Walking a nanobody across the surface of a bacterial adenylyltransferase

The target is a probable nicotinate-nucleotide adenylyltransferase from bacteria, an enzyme family that helps make the cofactor NAD. The sequence used here may be one domain of it.

Target sequence: MGSKRIGLFGGSFNPVHLGHLRAALEVRIAFELDTVLMIPSARPPHKPAKSMAPAADRLEMVRLATSATPEILESDMELNRPGLSYTVETIERFQAGVTDTTVFLIIGLDAFREYDTWHRYPDLFRLVPIIVLLRPGKKIVDLPGAGRLIKKQLASDISDQYRFDPSSSSLVHPDLKPVHILEVTRLNISSSHIRRLVKNNISIQFLVPEPVNQYIAKQGFYQ

The binder is a nanobody, a single antibody domain that usually grips its target through three loops, CDR1, CDR2 and CDR3. Its residues are numbered sequentially along the chain, not by an antibody scheme.

Starting nanobody: QVQLVESGGGLVRTGGSLRLSCAASGSNLSNLDFKWYRQAPGLQREWIATISYSGRTQYASSVEGRFTGSRENEETVYLYLNNLEPEDTAVYYCEVLDQRILAFYWGQGTQVTVSS

Here is the predicted structure of the unmutated complex.
């Protein structure tokens, strides 16, 4: 039983949809992960219930959505915490334990661009390799462009010693953990569009797994 | 640390049934995801069932309808093997993921032999 590789895929998942599931599968394959944990974030304080389902229900939707994929599991790790606060403290707690597990943090480009809002964010780049998910686009953000954008941000906030390695599609550093970039299949599906369809009493079939669709209707979310 | 003990294997005739168990021991045994694998001689290890920490179950197509997993508590899961065929002969392993510390554990395995 060799060492294990696990991906932590955080997001609001409000609701989880086929785009999230496809990305989780592609990152698992590309990085040879044994498990991807999909980790719903806590609800921000004072957010209206209509715009965001409760965290426990978003977890249930992830559980329903991943039931056919044994390598992709739900996690309640961040259920009662705002934002992405789990990263530094959780990884430090993990690294204090004696394990042979390699941990990767998986996040979309837009969320990554806001890392300066994360608790103790500079420590994260010492602790864990990060996989930034890039949706292919026409002109706005391609892989070389994403590399330059991330390098510039890292130079400003973390270190000017990151260098882009095109052979691995990664920002590498002599002492800090790499930042990998992965282009995933773009399914033009967004949680905000799904929520709008539900509000207007329009079907969301084929945008989410059917058990998720039924759960949303039964619970009455997003109305 | 989590330690795992599989049990319940043995020799059974075609069409027979067995109940396997996987019992975890250690401190703070919550948020454990259990997976069952099997390995026949000369073959790759095959995933057959998942029992998540919330109790959700999933099965490989090769065993769906014949095998049933259940969770007794946070520490113990069962795998009920029904309508066994000679092709089900293998060592059955339990793997646990402890989500609190992101650690994986394996048991020693239990032999299942199905005779014609």
């Amino acid at each position: 039983m060799g060492s294990k590789r696990i991906g932590l895929f955080g997001g609001s998942f409000n609701p989880v949809h086929l785009g999230h599931l496809r990305a989780a599968l592609e990152v698992r394959i590309a990085f040879e992960l044994d498990t991807v944990l999909m980790i719903p974030s806590a609800r921000p304080p004072h957010k209206p219930a209509k715009s965001m389902a409760p965290a426990a229900d978003r977890l249930e939707m992830v559980r329903l959505a991943t039931s056919a994929t044994p390598e992709i599991l739900e996690s309640d790790m961040e259920l009662n915490r705002p934002g992405l606060s789990y990263t530094v403290e959780t990884i430090e707690r993990f690294q204090a334990g004696v394990t042979d597990t390699t941990v990767f943090l998986i996040i979309g480009l837009d969320a990554f661009r806001e890392y300066d809002t994360w608790h103790r964010y500079p420590d994260l780049f010492r602790l864990v390799p990060i996989i930034v998910l890039l949706r292919p686009g026409k002109k706005i953000v391609d892989l070389p462009g994403a590399g330059r954008l991330i390098k510039k941000q890292l130079a400003s906030d973390i270190s000017d010693q990151y260098r882009f390695d095109p052979s691995s599609s990664s920002l590498v550093h002599p002492d800090l953990k790499p930042v990998h970039i992965l282009e995933v299949t773009r399914l033009n599906i967004s949680s905000s569009h799904i929520r709008r369809l539900v509000k207007n009493n329009i079907s969301i079939q084929f945008l989410v797994p059917e058990p998720v669709n039924q759960y949303i209707a039964k619970q009455g979310f997003y109305q | 640390q989590v330690q795992l003990v599989e049990s319940g294997g043995g020799l059974v005739r075609t069409g027979g049934s067995l109940r396997l168990s996987c019992a975890a021991s250690g401190s703070n045994l919550s948020n454990l995801d259990f997976k069952w694998y099997r390995q026949a001689p000369g073959l790759q290890r095959e995933w057959i069932a998942t029992i998540s920490y919330s109790g959700r179950t999933q099965y490989a197509s090769s065993v769906e309808g014949r095998f049933t997993g259940s969770r007794e508590n946070e520490e113990t899961v069962y795998l009920y093997l029904n309508n066994l065929e000679p092709e089900d002969t293998a060592v059955y392993y339990c793997e646990v993921l402890d989500q609190r510390i992101l650690a994986f554990y394996w048991g020693q395995g239990t032999q299942v032999t199905v005779s014609s």

The site on the target has two characters. Its middle is largely greasy, with Ile6, Leu8, Leu37, Leu73 and Val103 on strands and Phe94 on a helix. Around this lie polar and charged groups: Lys4 and Glu74 on strands, Ser75 and Asp76 in a loop, and Arg63 on a helix. In the starting model, CDR3 covers much of the greasy part, with binder Leu97 against target Ile6, Leu102 against Leu8, Phe94 and Val103, and Phe104 against Lys4 and Ile6. CDR1 and CDR2 mostly face the polar part. All the structures and outcomes below are computer predictions of interface quality, and no experiment stands behind them.

Each trial mutated the best design so far, called the parent. The first trial combined Asn31Ser in CDR1 with Ser54Gly and Arg56Phe in CDR2. Together they were computed to be very unfavorable, so the starting design remained the parent. In it, Asn31 hydrogen-bonded to target Asp76, Ser54 hydrogen-bonded to Glu74, and Arg56 lay against Arg63. The model could not place the triple mutant with confidence. Glycine has no side chain to replace serine's hydroxyl, which may have contributed, but the three effects cannot be separated.

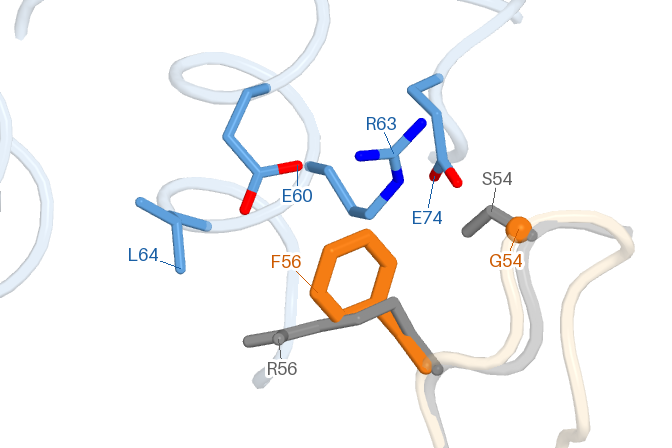
Ser54Gly and Arg56Phe laid onto the parent's pose, with the old side chains in gray, the new ones in orange and target residues Glu60, Arg63, Leu64 and Glu74 in blue. The close-ups each come from a single predicted structure, whose polar contacts are dashed; a bond that most other predictions lack is treated as absent in the text.

The second trial made one mutation in CDR3, Phe104Gln. The modelled interaction got much weaker, and the parent was kept. Phe104 had rested on target Lys4 and Ile6; with glutamine there, no reliable placement emerged. A likely reason is that glutamine is polar and lacks the aromatic ring that covered this patch.

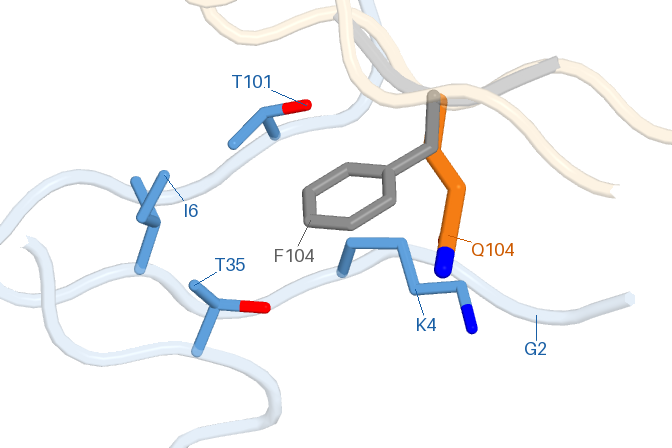
Phe104Gln laid onto the parent's pose, near target Gly2, Lys4, Ile6, Thr35 and Thr101.

Next came Ser54Gln in CDR2, again a single mutation. It was computed to be very unfavorable, and the parent did not change. Ser54 had hydrogen-bonded to target Glu74. Glutamine can also hydrogen-bond, yet the predicted pose was no longer trustworthy. Size may be the problem, since glutamine is considerably longer than serine.

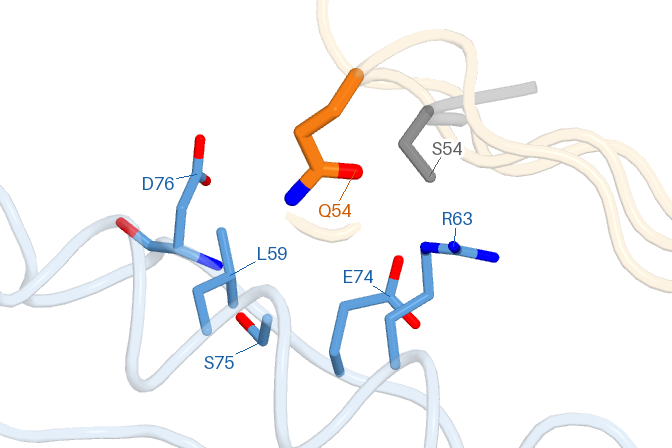
Ser54Gln near target Leu59, Arg63, Glu74, Ser75 and Asp76.

The fourth trial changed Arg100 in CDR3 to serine, Arg100Ser. This was computed to be favorable, and the mutant became the new parent. Arg100 had made no lasting contact with the target, and Ser100 came only marginally near target Arg93. The contacts therefore do not explain the gain.

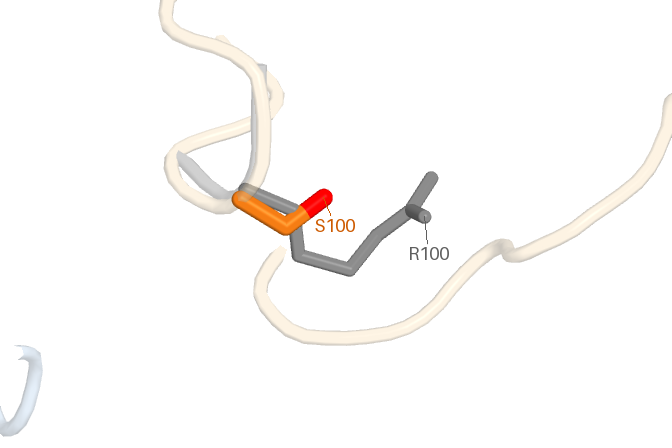
Arg100Ser in CDR3, with no target residue close enough to be drawn.

In the fifth trial, Asp33Ile in CDR1 was paired with Tyr105Trp in CDR3. The modelled interaction became far weaker, so the pair was dropped. Asp33 had sat against target Leu73, while Tyr105 had no stable contact; the mutant could not be placed confidently. Isoleucine might seem a natural neighbor for a leucine, so the contacts do not account for the loss, nor can it be assigned to either mutation.

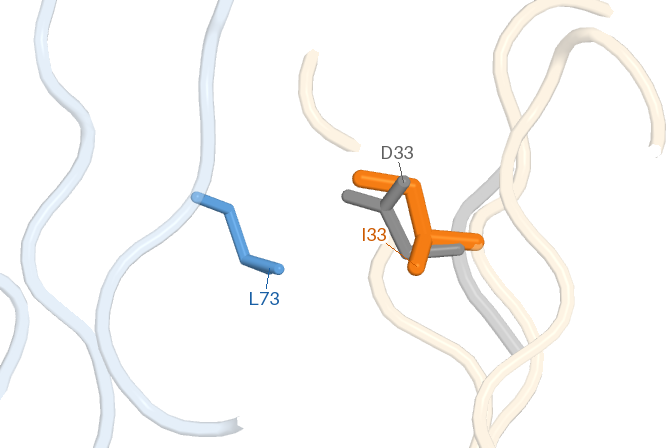
Asp33Ile near target Leu73.

Another trial joined Ser54His in CDR2 to Gln99Asn and Ala103Leu in CDR3. The set was computed to be very unfavorable, and the parent stood. Gln99 had touched target Leu37 and hydrogen-bonded to Ser75 and to the backbone of Glu74, Ser54 had bonded to Glu74, and Ala103 had only grazed Thr99 and Thr101. None of these contacts could be relied on afterwards. Asparagine is shorter than glutamine and may not reach the same partners, although any of the three mutations could be responsible.

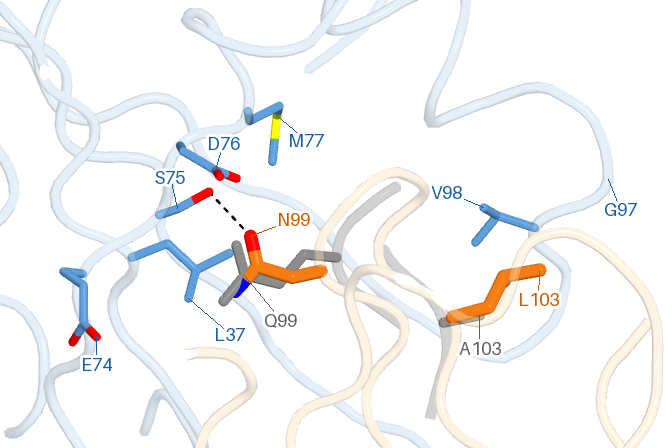
Gln99Asn and Ala103Leu near target Leu37, Glu74, Ser75, Asp76, Met77, Gly97 and Val98.

The seventh trial returned to CDR3 with Leu97Phe and Tyr105Val. Here too the modelled interaction weakened greatly, and the parent was retained. Leu97 had packed against target Ile6, whereas Tyr105 had no steady partner. The mutant had no dependable pose. Phenylalanine is greasy like leucine but bulkier, so a poor fit is possible, though the pair leaves this unproven.

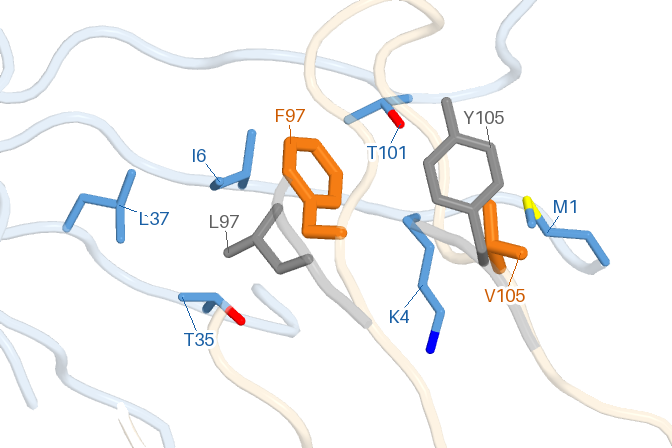
Leu97Phe and Tyr105Val laid onto the parent's pose, near target Met1, Lys4, Ile6, Thr35, Leu37 and Thr101.

The eighth trial combined Gln58Ser in CDR2 with Ile101Thr in CDR3. The pair was computed to be favorable and was carried forward as the new parent. Gln58 had hydrogen-bonded to the backbone of target Thr66, Ser67 and Thr69; Ser58 merely brushed Ser67 and Pro70. Residue 101 stayed at the edge of Phe94 in either form. Binder Arg56 also came near target Arg63, which has the same charge. On contacts alone this looks like a loss, so they do not explain the improvement, and neither mutation can be credited separately.

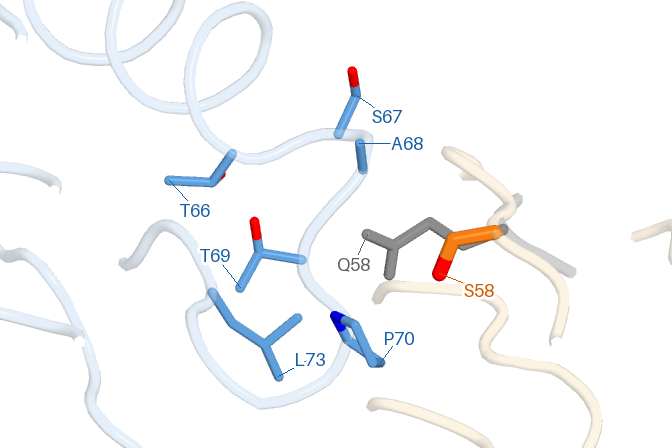
Gln58Ser near target Thr66, Ser67, Ala68, Thr69, Pro70 and Leu73.

The ninth trial made three mutations: Asn31His in CDR1, with Ser52Thr and Ser54Thr in CDR2. The modelled interaction got stronger, and the triple mutant became the parent. His31 kept the hydrogen bond to target Asp76. Thr52 kept its bond to Glu74 and now packed on it too, while Thr54 bonded to and packed on both Arg63 and Glu74. Tyr53 gained contact with Ser75 and a hydrogen bond to the Asp76 side chain. Threonine keeps serine's hydroxyl and adds a methyl group, which may explain the extra packing, but the trial does not show which mutation mattered most.

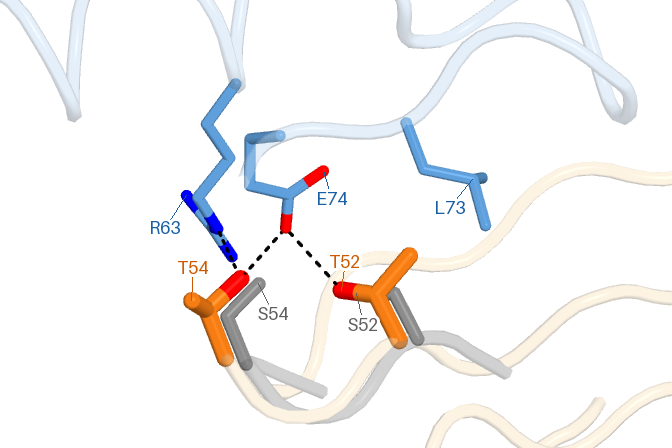
Ser54Thr and Ser52Thr near target Arg63, Leu73 and Glu74.

Glu95Trp and Phe104Gln, both in CDR3, were tried together next. They were computed to be very unfavorable, leaving the parent in place. Glu95 had formed a salt bridge with target Lys4; Trp95 only skimmed Thr35. Gln104 still touched Lys4 but lost Thr101. Tryptophan carries no charge to pair with lysine, a plausible part of the loss. Phe104Gln had already failed alone in an earlier parent, however, so the share due to Glu95Trp is unknown.

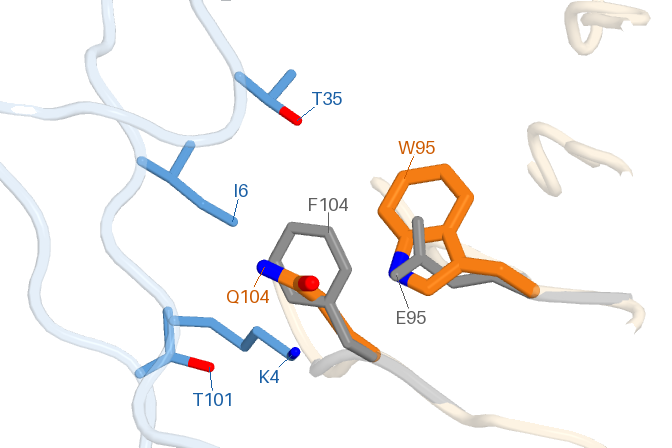
Phe104Gln and Glu95Trp near target Lys4, Ile6, Thr35 and Thr101.

The eleventh trial revisited CDR2 with Ser58Lys. The modelled interaction weakened, though less drastically than in the other setbacks so far, and Ser58 stayed. Lys58 hydrogen-bonded to the backbone of target Thr66, Thr69 and Ile72 and packed on Ser67, far more contact than Ser58 had made. The contacts do not explain the result; they show that more predicted bonds need not mean a better predicted interface.

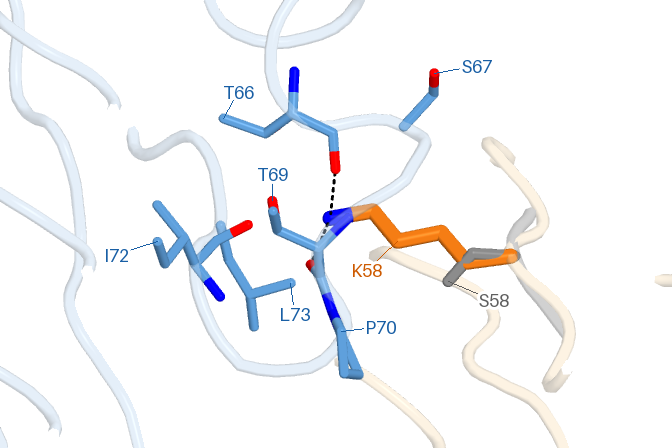
Ser58Lys near target Thr66, Ser67, Thr69, Pro70, Ile72 and Leu73.

Leu97Asn, a single CDR3 mutation, followed. It was computed to be very unfavorable and was not kept. Leu97 had packed on target Ile6, and Asn97 found no lasting partner. Elsewhere, Tyr53 lost its packing on Glu74 and Ser75, and Leu102 lost Val103. Asparagine is polar, so it probably suits this greasy spot poorly.

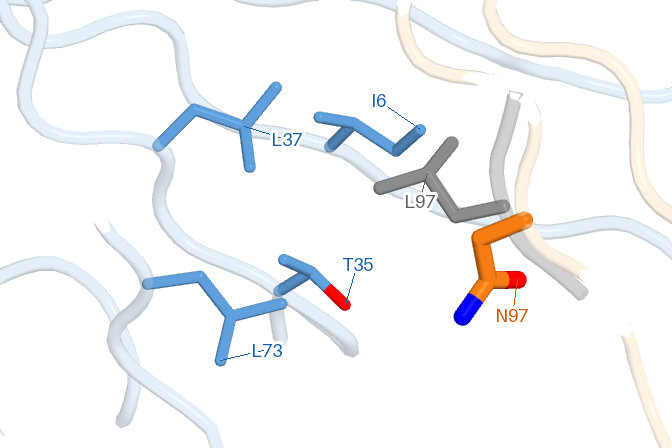
Leu97Asn near target Ile6, Thr35, Leu37 and Leu73.

The thirteenth trial spanned two loops: Thr52His and Arg56Ser in CDR2, and Leu102Glu in CDR3. The modelled interaction got much weaker, so the parent carried on. Thr52 had held Glu74, Arg56 had lain along Arg63, Thr66 and Ser67, and Leu102 had filled the space by Leu8, Phe94 and Val103 while its backbone hydrogen-bonded to Thr101. No confident placement survived. A charged glutamate among greasy target residues is a likely contributor, but not an isolated one.

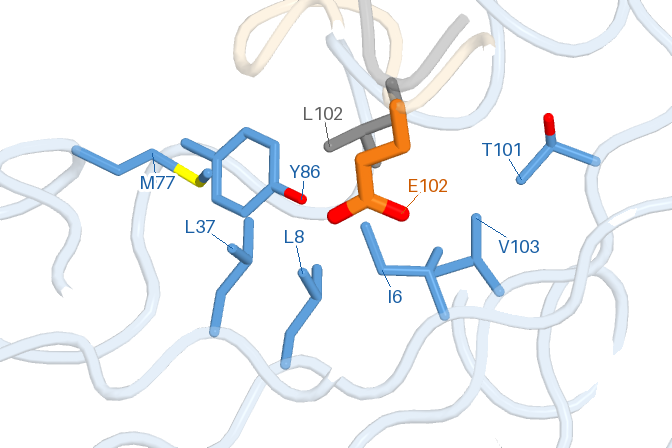
Leu102Glu laid onto the parent's pose, near target Ile6, Leu8, Leu37, Met77, Tyr86, Thr101 and Val103.

Three CDR3 mutations were then combined: Leu97Phe, Ala103Ser and Phe104Pro. The result was computed to be very unfavorable, and the parent remained. Leu97 had covered target Ile6, Phe104 had packed on Lys4 and Thr101, and Ala103 had made only passing contact with Thr99 and Thr101. The mutant's pose was too uncertain to interpret. Proline lacks the aromatic ring of phenylalanine, which may have mattered, but the trial cannot single it out.

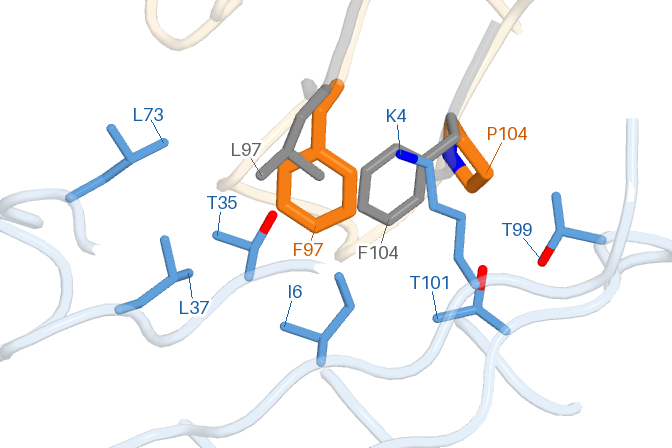
Phe104Pro and Leu97Phe near target Lys4, Ile6, Thr35, Leu37, Leu73, Thr99 and Thr101.

The fifteenth trial was Tyr53Asp in CDR2. The modelled interaction weakened severely, and Tyr53 was kept. It had packed on target Glu74, Ser75 and Asp76 and hydrogen-bonded to Asp76. Asp53 instead put a negative charge near the negative Asp76, and His31 lost its bond to that residue while Thr52 and Thr54 lost their packing on Glu74. Repulsion between like charges is a reasonable explanation.

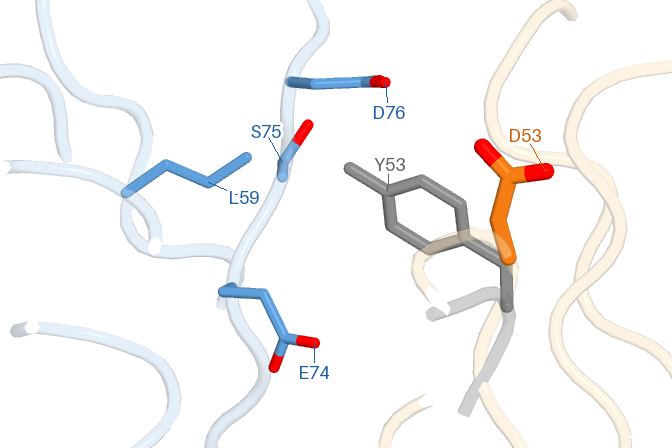
Tyr53Asp near target Leu59, Glu74, Ser75 and Asp76.

The sixteenth trial was Phe104Asp in CDR3. It was computed to be very unfavorable, and the parent was unchanged. Asp104 formed a salt bridge with target Lys4 and still packed on it, but contact with Thr101 was gone. Arg56 gained a hydrogen bond to Thr66, while Tyr53 lost its packing on Glu74. The new charge pair evidently did not make up for the lost aromatic ring in the prediction.

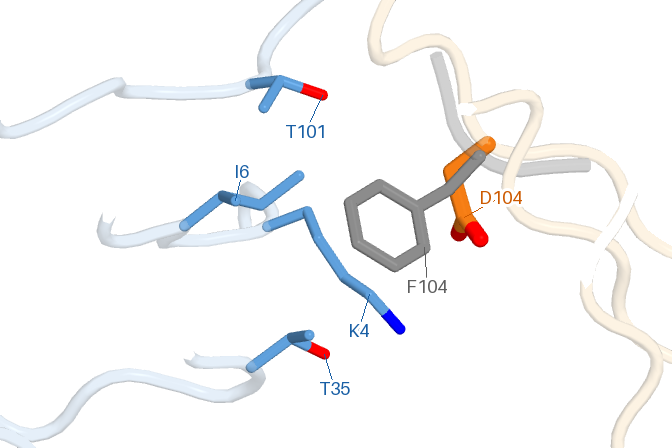
Phe104Asp near target Lys4, Ile6, Thr35 and Thr101.

That was the last trial, so the parent from the ninth is the best design overall. It carries Asn31His, Ser52Thr, Ser54Thr, Gln58Ser, Arg100Ser and Ile101Thr, and its predicted interface is far better than that of the starting design.

Best design: QVQLVESGGGLVRTGGSLRLSCAASGSNLSHLDFKWYRQAPGLQREWIATITYTGRTSYASSVEGRFTGSRENEETVYLYLNNLEPEDTAVYYCEVLDQSTLAFYWGQGTQVTVSS

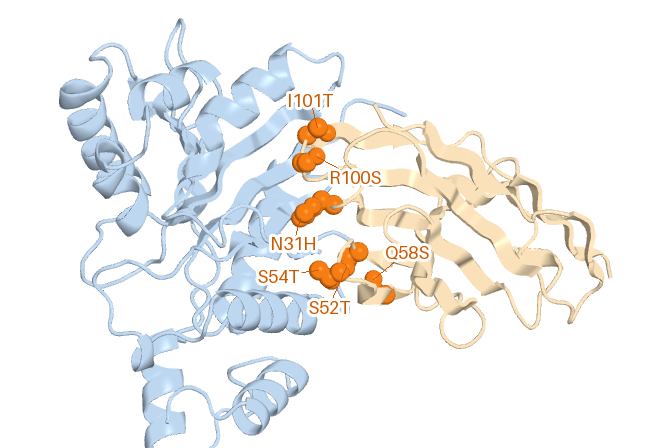
The whole complex, with the target in pale blue, the binder in pale orange and the side chains that differ from the start as orange spheres.

What does this target want from a binder? In CDR3, the predictions favor an aromatic phenylalanine at 104, beside target Lys4 and Thr101: glutamine and aspartate each failed there alone. They favor leucine at 97, against Ile6; asparagine failed alone, while phenylalanine failed only in company. Leu102, Gln99 and Glu95 also appear to carry the interface, through greasy packing, hydrogen bonds and a salt bridge to Lys4 respectively, but their replacements were tested only alongside other mutations.

Facing Glu74 and Asp76, the predictions favor Tyr53 over an acidic residue, and small hydroxyl side chains at 52 and 54. Threonine at both arrived in a favorable set, and glutamine at 54 failed alone. Histidine at 31 keeps the bond to Asp76, though its own effect is unmeasured. At 58, serine is preferred to lysine despite making fewer contacts.

The things to avoid, then, are polar or charged replacements for the greasy CDR3 residues, added negative charge near Asp76, and long side chains at 54. Tallying contacts is no substitute for testing, since two of the favorable trials had gains that the contacts could not explain.